The target was thioredoxin from Umboniibacter.

Target sequence: MTKFPYLIEADAVQDLLANNGTAVINLVAAWCPDCYEAQAANIDALRSPLVEDGVLFANLLVQEHKHEYLSPLHQALTLGFGGHGFPRTVLILNGEPVSSDNVEITDETALNQLASSFLQLIK

Starting nanobody, numbered sequentially along the chain: QVQLVESGGGLVQAGGSLRLSCAASGSILNVNAVGWYRQAPGKQRELVAAIIAGKYLVYADSVKGRFTLSRDNAKNTVYLQMNSLKPEDTAVYYCNVYKGSDYWGQGTQVTVSS

This is the structural model for those sequences.
Amino acid sequence: MTKFPYLIEADAVQDLLANNGTAVINLVAAWCPDCYEAQAANIDALRSPLVEDGVLFANLLVQEHKHEYLSPLHQALTLGFGGHGFPRTVLILNGEPVSSDNVEITDETALNQLASSFLQLIK
Amino acid sequence: QVQLVESGGGLVQAGGSLRLSCAASGSILNVNAVGWYRQAPGKQRELVAAIIAGKYLVYADSVKGRFTLSRDNAKNTVYLQMNSLKPEDTAVYYCNVYKGSDYWGQGTQVTVSS
Repeated sequence: MTKFPYLIEADAVQDLLANNGTAVINLVAAWCPDCYEAQAANIDALRSPLVEDGVLFANLLVQEHKHEYLSPLHQALTLGFGGHGFPRTVLILNGEPVSSDNVEITDETALNQLASSFLQLIK
Repeated sequence: QVQLVESGGGLVQAGGSLRLSCAASGSILNVNAVGWYRQAPGKQRELVAAIIAGKYLVYADSVKGRFTLSRDNAKNTVYLQMNSLKPEDTAVYYCNVYKGSDYWGQGTQVTVSS
């Protein structure tokens, strides 16, 4: 299995923003154990409630190595969603990043509570 | 294909202002991401300011309140107004446009003396 399932490309995330889409985008880095170990072990606590309600969940890989981004767009998206700090879990609602200050949330219960919080905002 | 030409760099004293321009050949009316990056000697290129999804203005913390990004679509031109310049702003400034791939200008040198 790859480090991050459910991958999305950076230009697809930009298209979600531009086209007033709704999705949960989880910004991750390949060097970050909180991303590929701690959160990954529990990610279905976040993803499963979202998918059941028809909300797209995807991981956006922004860095392969610490201190550099995969592209200028990856860097601009990361800063636009709140900057350094991974994993960062973002709700985009109708093209707006309405919840983006969710950094280093890796615990199963906390991830499930985050899913509930996102679903309330979507209502 | 998009070709980008930067201008407006130069030498300026601390506290001064410069306005950088990035003129595009070819259409940029539909580009969703455009921005300015800078690179100082011995440092990695860093984001200064960008427009994402045609609508979200993003600024590096180090330039917020001092720099303003704008775009004139009729002229195919992106601007970076730089006010209250500091020696730490000294760098080569690059314009970047994303349209299927990344397009870069040649860079324009900004030097801020104390």

Every structure and binding outcome here came from computation, and nothing was measured.

The first mutant, Y56I+Y98F+D102F, was expected to be a much weaker binder than the starting design. Originally, the nanobody's Y56 in CDR2 lay against target L17, E96 and P97 and hydrogen-bonded to E96 and the G95 backbone. In CDR3, Y98 hydrogen-bonded to target D11, and D102 rested on target P72. The mutant had no reliable predicted pose, so the damage could not be traced to any one replacement.

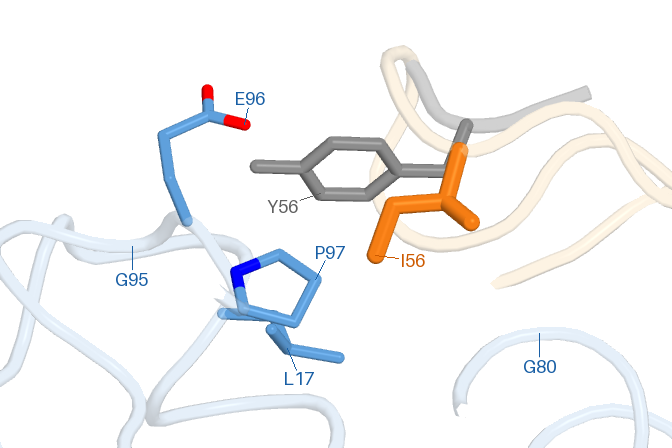
Y56I near target L17, G95, E96 and P97, with the old side chain in gray, the new one in orange and target residues in blue. In every panel, a dashed line is a polar contact in that particular model; the text goes by what most predictions agree on, which may be fewer bonds.

N96L, in CDR3, was expected to bind more weakly than the starting design. Leucine sat against target P72, as asparagine had. Farther away, the nanobody's I52 lost contact with target Q14, and the hydrogen bond to Q14 passed from the A53 backbone to N32. A greasier neighbor for the proline brought no evident benefit.

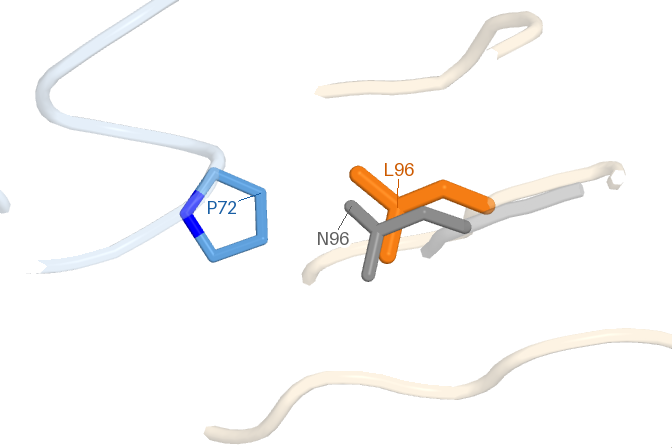
N96L beside target P72.

Y56I alone was expected to be a stronger binder and became the best design so far. Isoleucine gave up the tyrosine's hydrogen bonds to target G95 and E96, but stayed against L17 and P97 and reached G80. A compact hydrophobic side chain may have suited this largely nonpolar patch better. The gain came even though the nanobody's I52 and A53 lost contacts with target Q14, and its L47 with target A76.

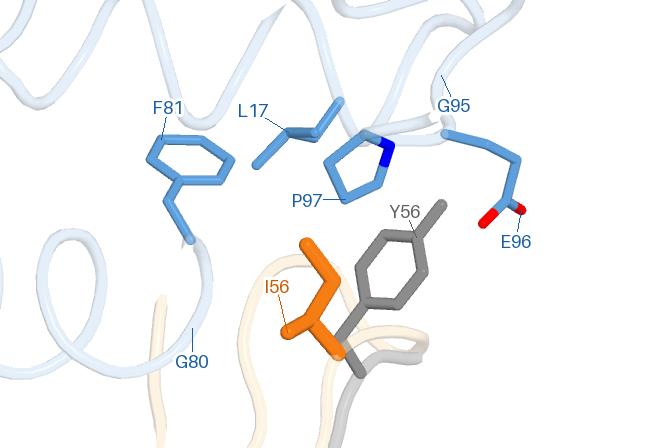
Y56I among target L17, G80, G95, E96 and P97.

Adding A33K in CDR1 left the expected binding about the same, and it was not kept. Alanine had only grazed target L73, whereas lysine lay against L73 and A76 and hydrogen-bonded to Q14 through its backbone. The added contacts did not translate into a better prediction.

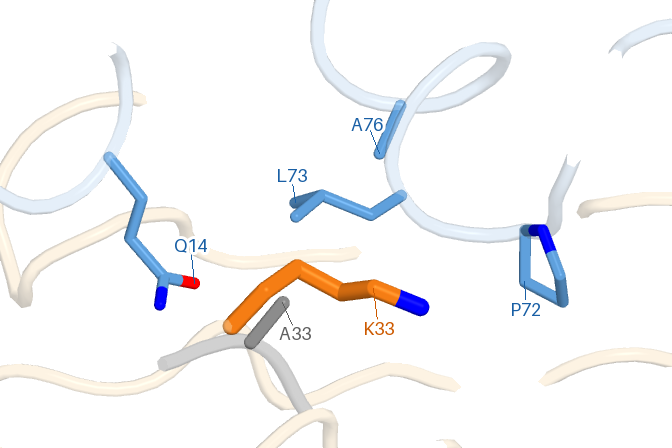
A33K near target Q14, L73 and A76.

With A53D, the nanobody was expected to be a far weaker binder than the Y56I design. This CDR2 alanine had nestled against target L17 and A18, and the aspartate mutant could not be placed with confidence. A larger, charged group was probably hard to accommodate against that nonpolar stretch of helix.

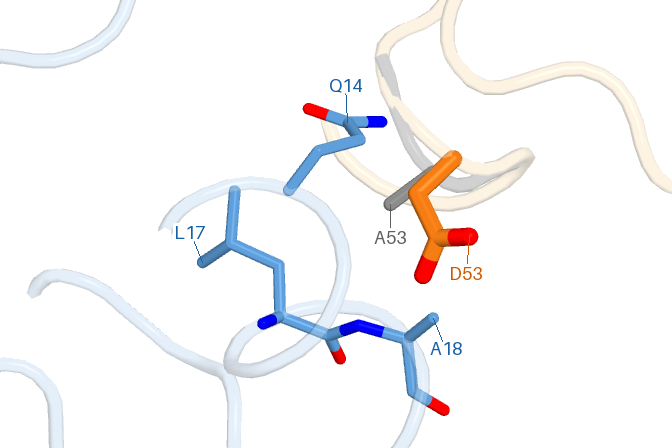
A53D beside target Q14, L17 and A18.

A53G+I56N+Y98T was also expected to bind much more weakly. G53 only brushed target Q14, L17 and A18. N56 hydrogen-bonded to target E96 but lost the isoleucine's contacts with L17, G80 and P97, while T98 kept target L73 and no longer reached D11. Small gains elsewhere did not compensate. The lost hydrophobic contacts and the missing bond to D11 were both plausible causes.

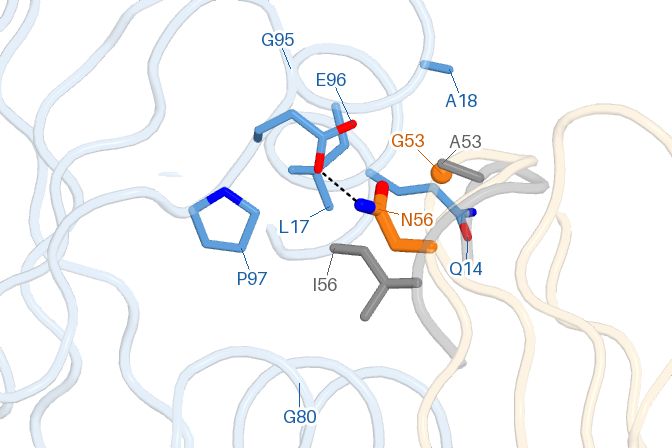
I56N and A53G near target Q14, L17, A18, E96 and P97.

The mutant K55T+N96I+Y98K was expected to be a much weaker binder too. The nanobody's K55, in CDR2, had hydrogen-bonded to target N20 and the L17 backbone, which a short threonine might struggle to reach. The other replacements altered the residues facing target P72 and D11. Lysine could in principle pair with D11, but no dependable pose emerged to show whether it did.

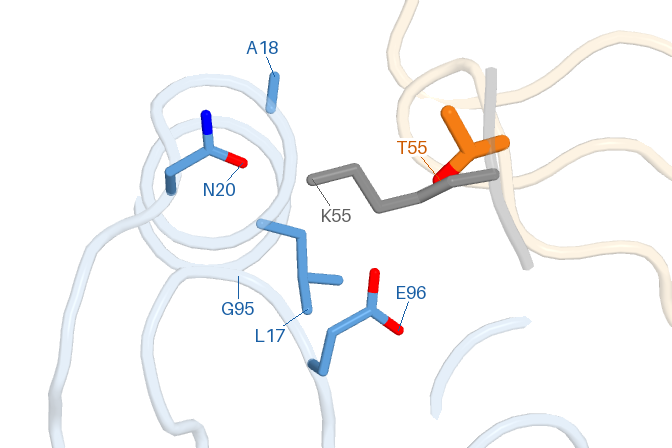
K55T, overlaid on the earlier design's pose, near target L17, A18 and N20.

N96Q by itself made for a far weaker expected binder. Glutamine kept the amide and added a single methylene, yet it made only glancing contact with target P72, where asparagine had sat snugly. That suggested a position sensitive to length, although the contact change hardly explained so large a drop.

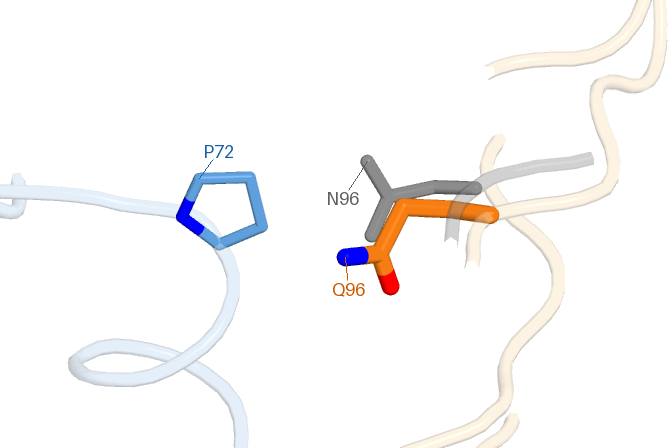
N96Q next to target P72.

A53I was likewise expected to weaken binding greatly. Isoleucine retained the contacts with target L17 and A18 and added Q14, so nothing obvious was lost. Since both a charged and a hydrophobic replacement had fared badly, size seemed the likelier problem: CDR2 may have needed to lie very close to this helix.

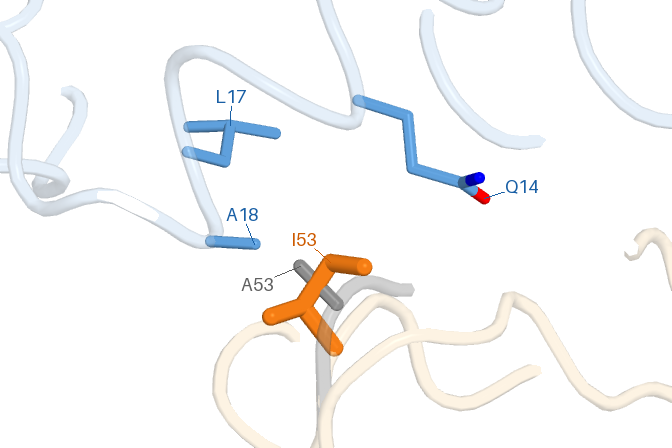
A53I against target Q14, L17 and A18.

For A53P+Y98F+D102S, the expectation was again a much weaker binder. P53 touched target Q14, L17 and A18, and S102 stayed on target P72. F98 still lay against target D11 and L73 and gained a backbone hydrogen bond to Q14, but without a hydroxyl it lost the bond to D11. The nanobody's K55 also lost its hold on target L17 and N20, perhaps because the nearby proline reshaped the loop.

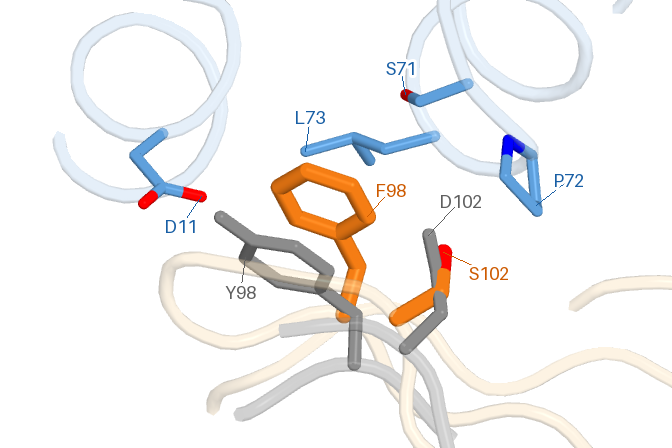
Y98F and D102S near target D11, P72 and L73.

L29A+A53G+Y98H was expected to be a stronger binder and took over from Y56I as the best design so far. Position 29 in CDR1 had no lasting contact with the target before or after. G53 traded alanine's contacts with target L17 and A18 for a backbone hydrogen bond to Q14, and H98 preserved both the bond to target D11 and the contact with L73. The nanobody's L47 regained target A76, and its V58 took over from I56 at target G80.

No replacement could be credited alone. Glycine had also appeared in a much weaker mutant, so any benefit from it probably depended on the residues around it.

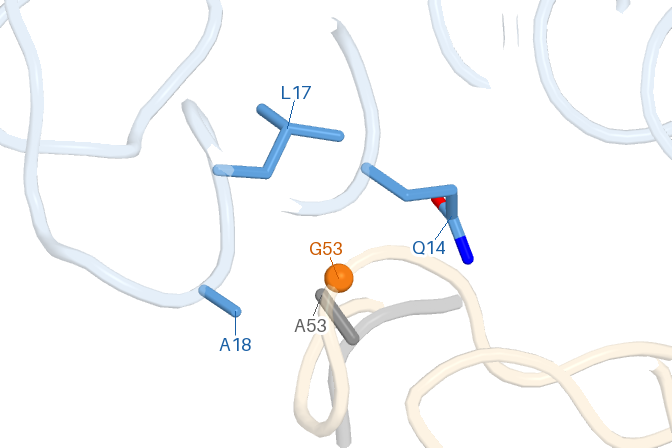
A53G beside target Q14, L17 and A18.

On this new background, N32Q+K55H+D102Y was expected to be a far weaker binder. In CDR1, Q32 lost the backbone hydrogen bond that N32 had made to target Q14. H55 bonded to target G95 and E96 in place of L17 and N20. Y102 left target P72 and only skimmed L73, which the nanobody's H98 no longer contacted. The new bonds apparently could not make up for these scattered losses.

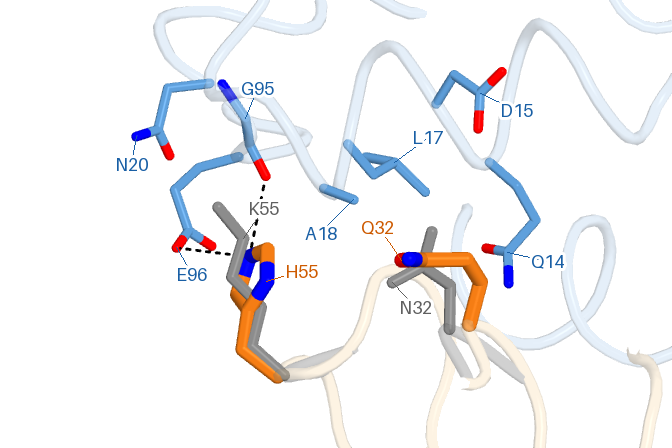
K55H and N32Q near target Q14, L17, N20, G95 and E96.

D102L alone was expected to bind far more weakly than the best design so far. Aspartate had rested on target P72, and leucine might seem a natural partner for a proline ring, but the mutant had no trustworthy pose. The contacts did not explain this, though the aspartate may have helped shape CDR3.

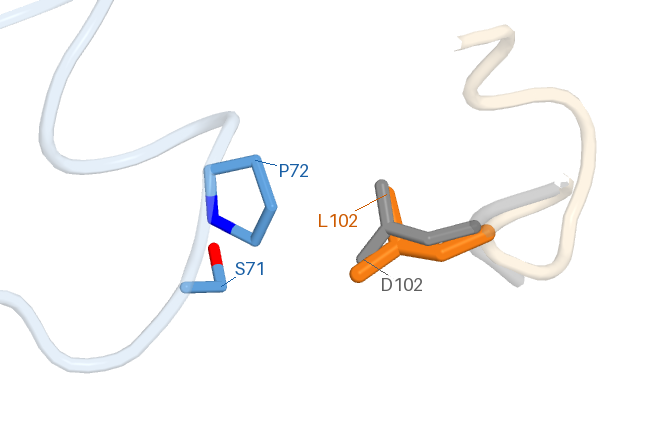
D102L, overlaid on the earlier design's pose, beside target S71 and P72.

N96F gave a weaker expected binder. In this background asparagine made only light contact with target P72, and phenylalanine pressed against it more fully. As with leucine and glutamine, a larger side chain did not help, which suggested limited room at this position.

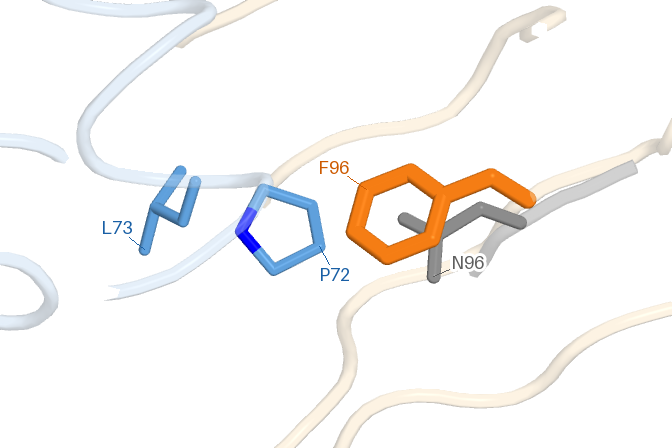
N96F near target P72 and L73.

A33K, now added to L29A+A53G+Y56I+Y98H, was expected to be a stronger binder and became the best design so far. Alanine had only brushed target Q14 and L73, while lysine settled against L73, plausibly using the hydrocarbon part of its side chain. The same replacement had been neutral earlier, so its value seemed to depend on the background, in a way the contacts did not explain.

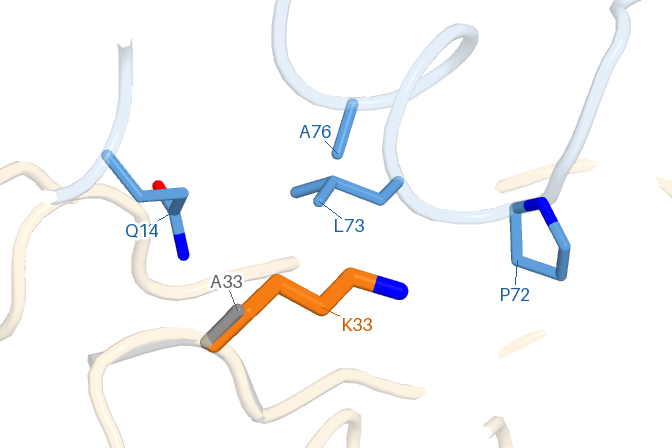
A33K beside target Q14, P72, L73 and A76.

G53K+V58A+Y59R, all in CDR2, was expected to be a much weaker binder than that design. K53 touched target A18 but lost the backbone hydrogen bond to Q14. A58 kept target L79 and exchanged G80 for A76, while R59 lost the tyrosine's faint contact with L79. The nanobody's I52 also shifted from target L17 to Q14. Bulk at position 53 was a likely culprit, though the other replacements may have contributed.

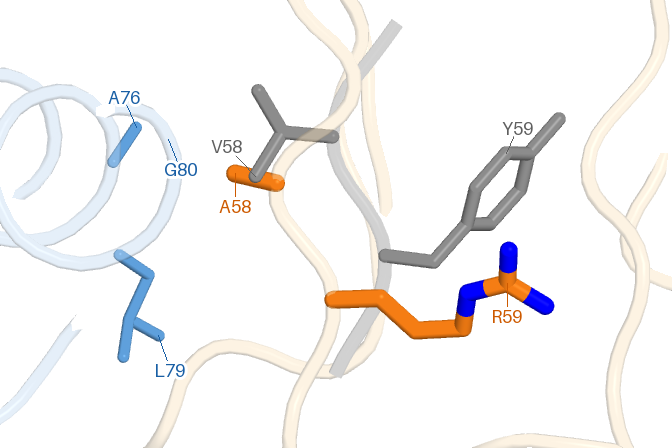
V58A and Y59R near target A76, L79 and G80.

The best design overall carried L29A+A33K+A53G+Y56I+Y98H. It had a confidently predicted interface and was expected to be a much stronger binder than the starting nanobody.

Final sequence: QVQLVESGGGLVQAGGSLRLSCAASGSIANVNKVGWYRQAPGKQRELVAAIIGGKILVYADSVKGRFTLSRDNAKNTVYLQMNSLKPEDTAVYYCNVHKGSDYWGQGTQVTVSS

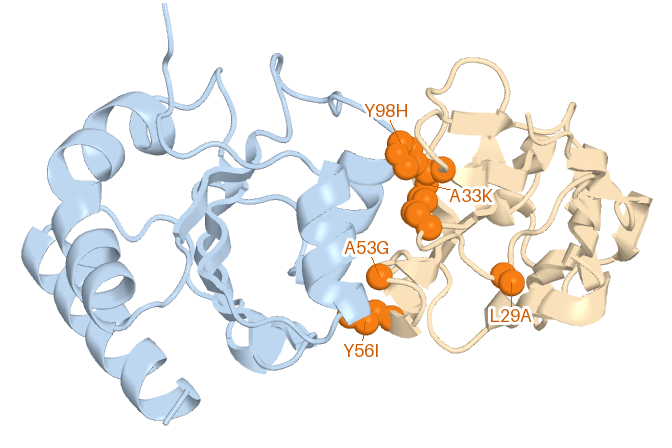
The final complex, with the target in pale blue, the nanobody in pale orange and side chains that differ from the start as orange spheres.

For this target, the predictions favored hydrophobic coverage of L17 and the helix running from P72 to G80. The nanobody's L47, I52 and V58 supplied much of it, and isoleucine did better than tyrosine at position 56. Framework residues Y37 and W104 lay against target P72, with Y37 also bonding to its backbone, though neither was varied. Lysine at position 33 helped cover target L73 in the final background.

The favored designs also had well-placed polar contacts. Nanobody position 98 held tyrosine or histidine, each able to hydrogen-bond to target D11 while touching L73. K55 reached target N20 and the L17 backbone, and the G53 backbone bonded to target Q14. The evidence for positions 55 and 98 came only from combined replacements.

The predictions argued against anything larger than alanine at nanobody position 53, against enlarging N96, and against replacing D102, most clearly with leucine. Extra contacts alone were a poor guide, and a close fit with modestly sized side chains generally fared better.